User: The target is a pyridoxamine 5'-phosphate oxidase N-terminal domain-containing protein from Tistrella.

Target sequence: MVTIPAAEAAVLEALPFFMLGTVDATGAADCSHRGRMPRGEAGLRAEEGTHDPLVKVTGPRRLVFPDYKGNAMFNSLGNLIQRPAVSLLFLDFARGLRLRVDGDAVIHDDPARWPDAWHGWWPAALRCVEVAVTGYDAGSAGTVPRLRLDEAAVTPLR

Starting minibinder: DLEIIIVFTEEKDVKEILKKVVKEVRDDNDDKDDVVLILVIVKMPDGSYKVLQYQLEGGKLDFLSVMHLTPQELYAFLIAFKAKYSNDPYRVIR

Predicted starting complex, target first:
């Protein structure tokens, strides 16, 4: 699949996080994660609050996500400037699917040139990453195994 | 290098938790240039979790993300998070 179906776009925008795969200048893979940026006091309370969108699917072959100050410290954007290939992995446990978006990244680091909608979505973003989608794959049902939370798994590895 | 702090709580107002964590890091800080990633995992009454992620560097606390997760989503996230930071020291606070 080369395009993101409209029904899948809504799913991607609703999920809580994704894993971001990039490749550095030496060809080594890097994997990081992205969640939503909270607005105002939502970052200080667990209660319902407002937050920025995780991603926006702006077309059948276009997806955009923000980058904030803390995100850049792990060099994901430096990788994308040198090698634009990117993969996003979402987990959809309700359907038992993993959702993979592959593409080439374009870094938008001049907010004065952004579409107005991006400013509304991500007012605190330093940059936006626009993905020219080259592939979309939802896999087969049952690709994601059933998992149970084991609180012992959060115990420190010393 | 990077230090990881994971806080597991049912307290919805995390401001006091963050103040205590920041003070503890400041009192224990051997290297002013260390970066600390803080996860506050709040178990909600309905059994879901709100995960709040912060960065502390040079005494400045920045918000990184919020995630509203089912237990299964939390487990998957924590596996990936631990794999990413497997070589960094961390503490879990309950």

All structures and binding effects here are computed, not measured.

Does binder mutant p.Leu52Tyr + p.Phe77Tyr outperform the starting parent?

Model: No, it is predicted to underperform and is dropped. Tyr77 keeps packing against target Phe17 and His33 and adds a hydrogen bond to His33. However, Tyr52 only grazes target Gly43, where leucine packed, and binder Tyr54 and Phe63 also lose hold there. The larger ring may fit poorly.

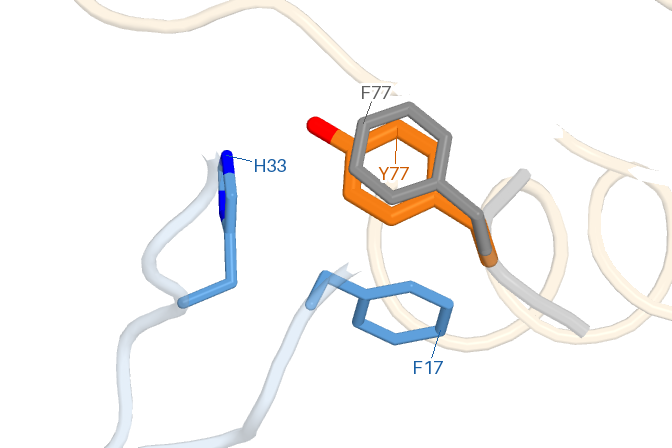
The p.Phe77Tyr site beside Phe17 and His33, with the old side chain gray, the new one orange and target residues blue. Throughout, dashed lines are the polar contacts of just the one model drawn; only those that persist from model to model count as bonds in the text.

User: Does p.Tyr75Ser + p.Ala76Leu make the binder less effective?

Model: No, it is predicted to be about equally effective, so the parent stays. Leu76 reaches beyond target Phe93 to Leu91 and Leu147. Ser75 gives up Leu147 but hydrogen-bonds to the target's Arg148 backbone. These changes may offset each other.

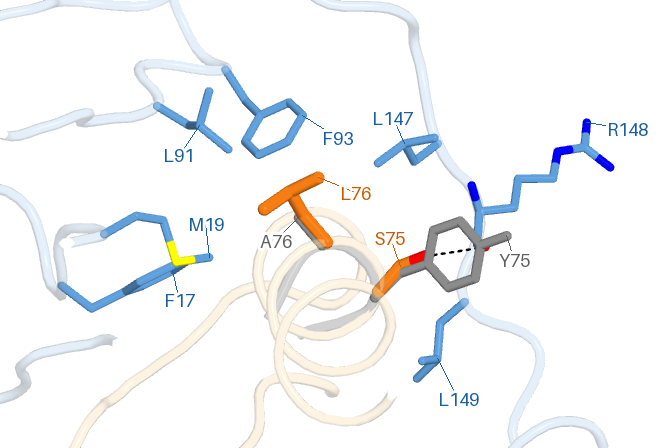
Mutations p.Tyr75Ser + p.Ala76Leu near target Leu91, Phe93, Leu147 and Arg148.

User: How is binding affected by p.Phe63Leu + p.Leu69Phe?

Model: Very negatively, in the prediction, and the pair is discarded. Leu63 holds target Pro38 but loses Gly43 and Leu44, while Phe69 meets the same Pro16 and Phe17 as leucine did. Lost packing or crowding could contribute, but neither mutation is isolated.

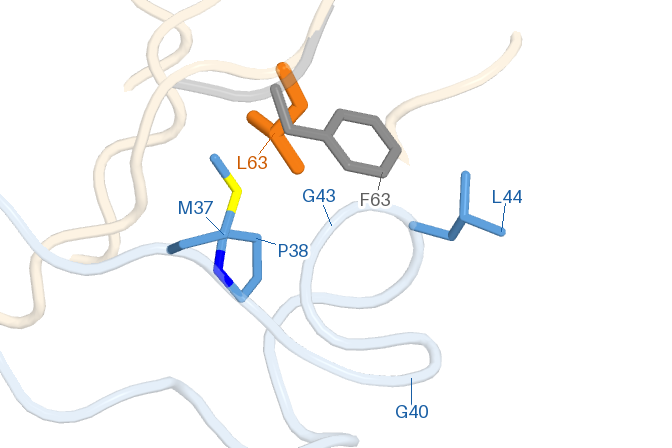
Mutation p.Phe63Leu near target Pro38, Gly43 and Leu44.

User: Summarise the consequence of p.Gln72Glu + p.Ala80Leu.

Model: Predicted binding is enhanced, and this becomes the parent. On the binder's second helix, Glu72 keeps its hydrogen bond to the target's Leu147 backbone, and its negative charge adds a salt bridge to Arg146. Leu80 puts more hydrophobic surface against target Met19. Either could help.

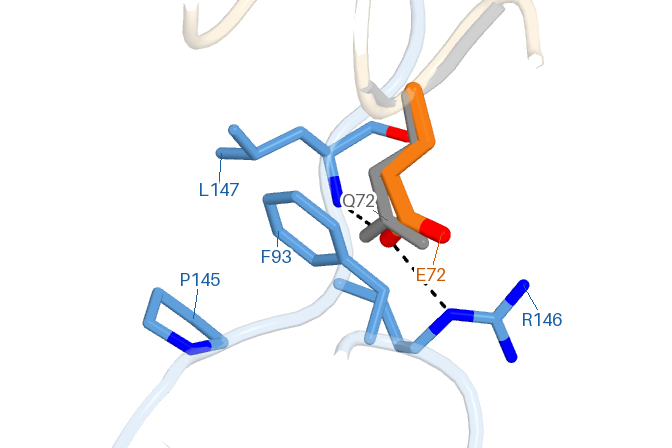
Mutation p.Gln72Glu near target Phe93, Arg146 and Leu147.

User: Were the binder to carry p.Phe63Val + p.Lys84Glu, how would it fare?

Model: Likely better, so both mutations carry forward. Glu84 gives up lysine's salt bridge to target Asp30 and hydrogen bond to Cys31, but bonds to the backbone and side chain of His33. Val63 keeps target Pro38 and trades Gly43 for Ala46. The His33 bonds may explain the gain, though valine could share the credit.

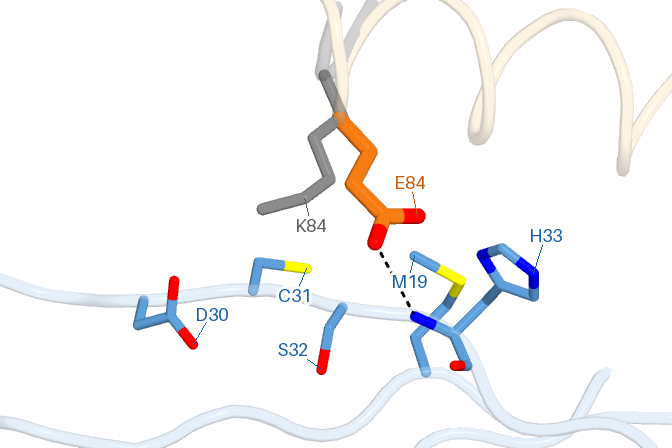
Mutation p.Lys84Glu near target Asp30, Cys31, Ser32 and His33.

User: How does p.Phe8Met + p.Val66Gly + p.Glu72Tyr affect the thermodynamic favourability of binding?

Model: It is predicted to fall sharply, and the parent stays. Met8 loses target Val154. Gly66 keeps its backbone bond to target Arg36 but has no side chain to rest against Arg36, Pro38 and His51. Tyr72 forfeits both the Arg146 salt bridge and the Leu147 hydrogen bond. The losses probably add up.

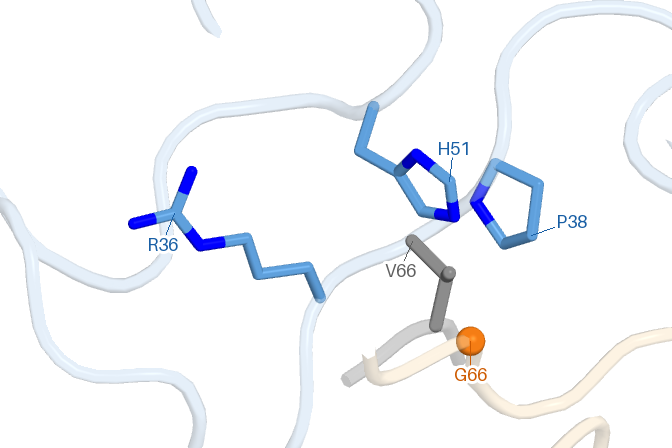
Mutation p.Val66Gly near target Arg36, Pro38 and His51.

User: Is it fair to say p.Gln53Glu + p.His68Trp outperforms the parent?

Model: No, predicted performance is on par, so it is set aside. Glu53 hydrogen-bonds to target His33 as glutamine did, with some added packing. Trp68, like histidine, merely brushes the target, so its bulk seems to add little.

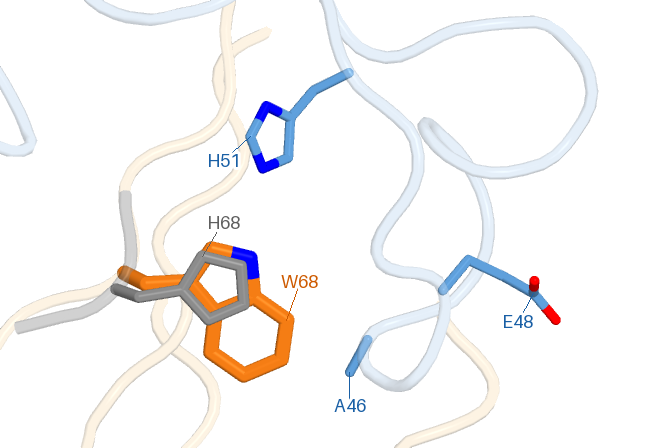
Mutation p.His68Trp near target Ala46, Glu48 and His51.

User: Does p.Gln53Asp + p.Glu73Gln + p.Arg94His weaken binding?

Model: No, computed binding is similar, and the parent stands. Asp53 still bonds to target His33, and Gln73 still lies against Pro16 and Phe93, suggesting that contact needs no charge. His94 gains a hydrogen bond to target Glu151, while binder Glu72 loses packing against Arg146.

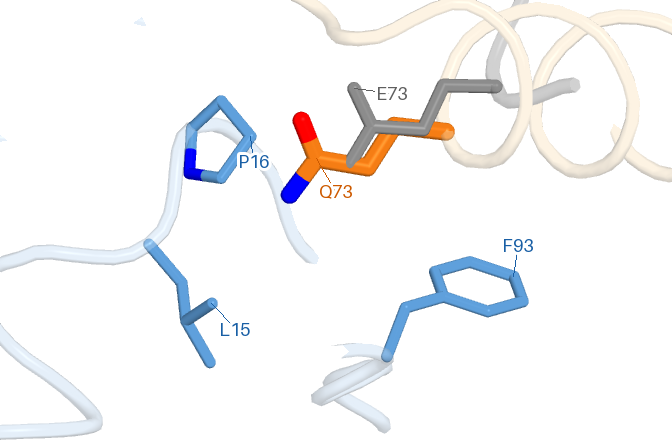
Mutation p.Glu73Gln near target Leu15, Pro16 and Phe93.

User: What does p.Val42Ile + p.Asp88Tyr do to binding?

Model: Little, by prediction, so neither is kept. The larger Ile42 reaches target Ala46, apparently to little effect. Binder loop position 88 makes no lasting contact with either side chain.

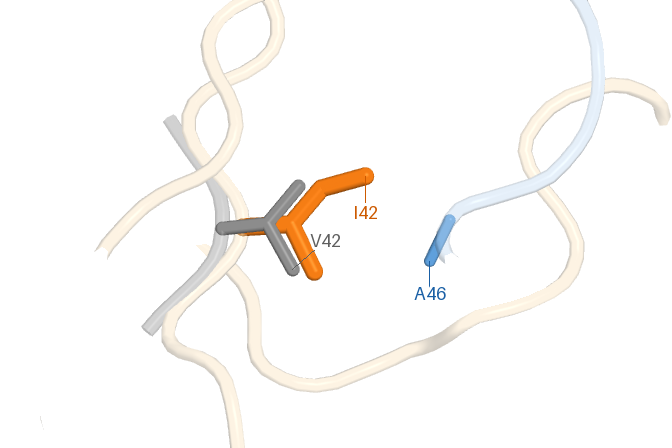
Mutation p.Val42Ile beside target Ala46.

User: Sum up the effect of p.Leu64Gly + p.Arg94His.

Model: Predicted binding is essentially unaltered, as is the parent. Gly64 gives up leucine's contact with target Gly70, but binder Gln55 takes it over, perhaps compensating. The terminal His94 now leans on target Arg158.

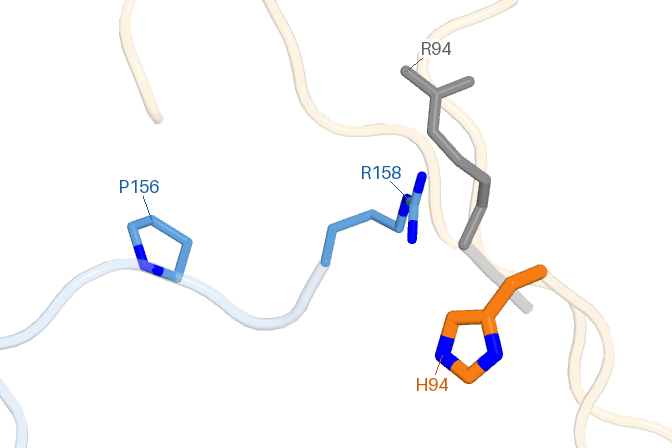
Mutation p.Arg94His near target Pro156 and Arg158.

User: How would a binder with p.Lys19Arg + p.Ser65Leu + p.Arg94Gln fare?

Model: Likely on par with the parent, which stays. Arg19 loses lysine's contact with target Leu44, Leu65 sits against Gly35 just as serine did, and Gln94 finds no steady partner. The extra hydrophobic bulk at 65 gains no new contact.

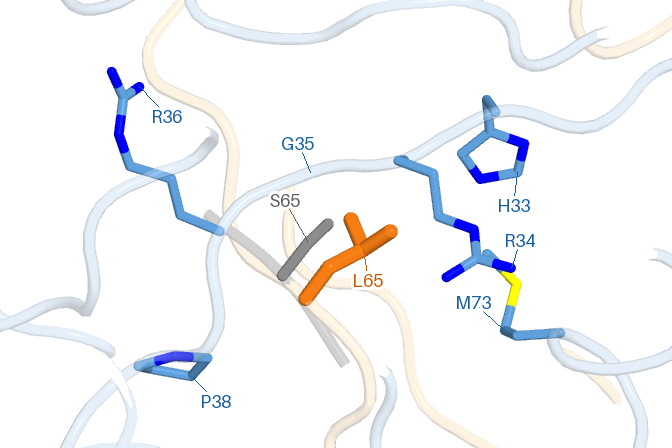
Mutation p.Ser65Leu near target Gly35, Arg36 and Pro38.

User: Does p.Leu64Ser + p.Val66Trp change how favourable binding is?

Model: Not appreciably in the model, and it is not retained. Trp66 preserves valine's backbone bond and packing, adding a hydrogen bond to target His51. Ser64 loses target Gly70, which binder Gln55 again picks up. Position 66 seems to have room for a large ring.

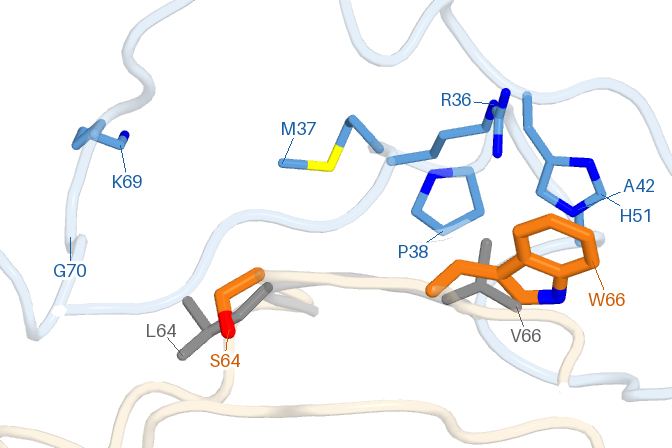
Mutations p.Val66Trp + p.Leu64Ser near target Arg36, Pro38, His51 and Gly70.

User: Does p.Gln55Gly + p.Leu69Ile + p.Leu78Ala beat the parent?

Model: No, it is predicted to match the parent, which remains. Ile69 keeps target Pro16 but loses Phe17, while Ala78 gains Val154. Position 55 only skims the target before and after. The small packing changes may cancel.

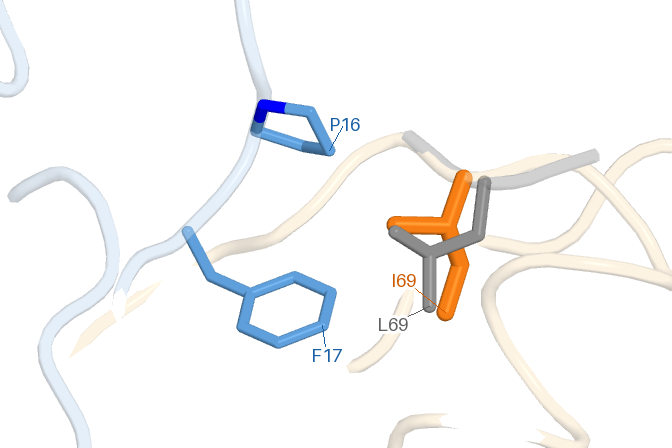
Mutation p.Leu69Ile near target Pro16 and Phe17.

User: Is the binder less effective with p.Lys15Glu + p.Arg94His?

Model: No, it is expected to do about as well, and the parent holds. Glu15 loses lysine's salt bridge to target Glu48, but also its likely repulsion from Arg45, perhaps an even trade. His94 has no stable partner here.

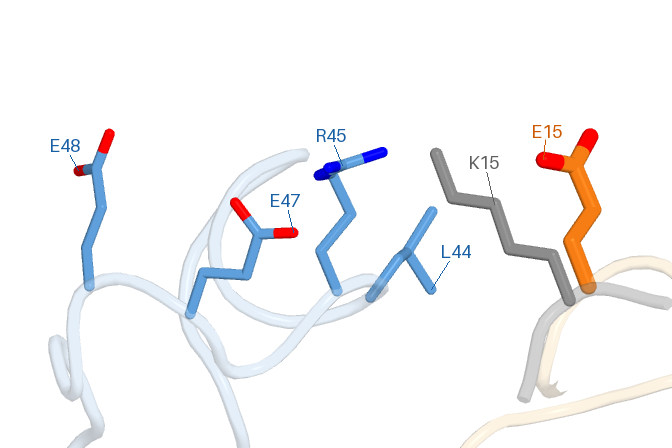
Mutation p.Lys15Glu near target Arg45 and Glu48.

User: How is binding affected by p.Lys50Phe + p.Phe77Leu?

Model: Negatively, according to the prediction, so both are dropped. Phe50 packs along target Ala46 to Glu48 but cannot make lysine's hydrogen bond to the Glu47 backbone. That bond also vanishes in mutants predicted to match the parent, so it is probably not the whole explanation. Leu77 still meets target Phe17 and His33, though it may fit them less well than an aromatic ring.

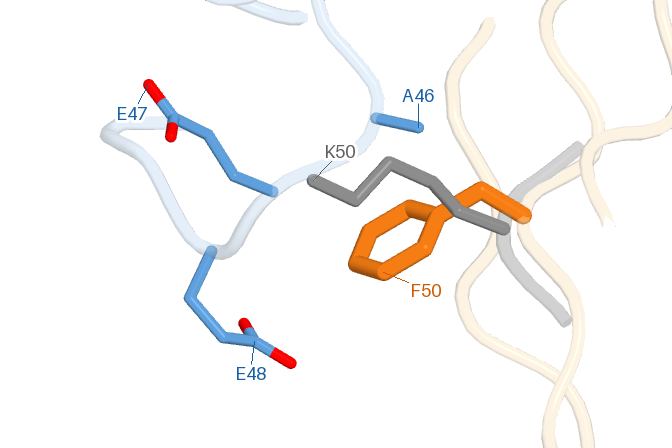
Mutation p.Lys50Phe near target Ala46, Glu47 and Glu48.

User: Summarise the consequence of p.Lys43Pro + p.Leu52Val + p.Gln53Glu.

Model: Predicted binding is enhanced, making this the new parent. Pro43 meets target Pro156, where lysine had no steady contact. Val52 shifts from target Glu47 to the hydrophobic Leu44, which binder Lys50 and Val63 also engage. Glu53 keeps the bond to target His33. It appeared earlier without a gain, so the new packing is the likelier cause.

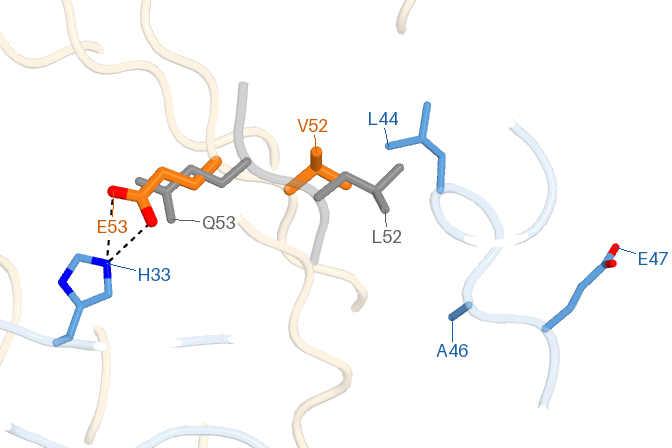
Mutations p.Leu52Val + p.Gln53Glu near target His33, Leu44 and Glu47.

User: Which design is best overall?

Model: This latest parent, which is predicted to bind far better than the start, with a confidently modelled interface. It carries p.Lys43Pro + p.Leu52Val + p.Gln53Glu + p.Phe63Val + p.Gln72Glu + p.Ala80Leu + p.Lys84Glu.

Its sequence: DLEIIIVFTEEKDVKEILKKVVKEVRDDNDDKDDVVLILVIVPMPDGSYKVVEYQLEGGKLDVLSVMHLTPEELYAFLILFKAEYSNDPYRVIR

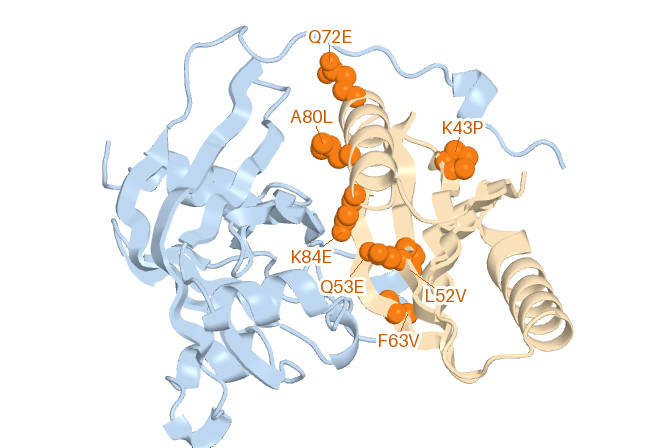
The final complex, with the target pale blue, the binder pale orange and side chains that differ from the start as orange spheres.

User: What does this target want from a binder?

Model: The predictions favour a helix combining hydrophobic packing with well-placed acids. Binder Phe77 and Leu80 cover target Phe17, His33 and Met19, while Tyr75 lies against Leu147 and Leu149. Glu72 pairs with target Arg146, and Glu84 hydrogen-bonds to His33, as does Glu53 from a strand.

Elsewhere they favour compact hydrophobic side chains: binder Val52 and Val63 at target Leu44, and Pro43 at Pro156. Position 66 bonds backbone to backbone with target Arg36, and either valine or tryptophan there covers Pro38 and His51. Binder positions 64, 65, 68, 88 and 94 appear tolerant.

The predictions disfavour the combination of glycine at 66, tyrosine at 72 and methionine at 8, and also leucine at 63 with phenylalanine at 69. They caution against aromatic rings at 50 or 52 and against replacing Phe77. Every mutant combines mutations, so these individual preferences remain inferences.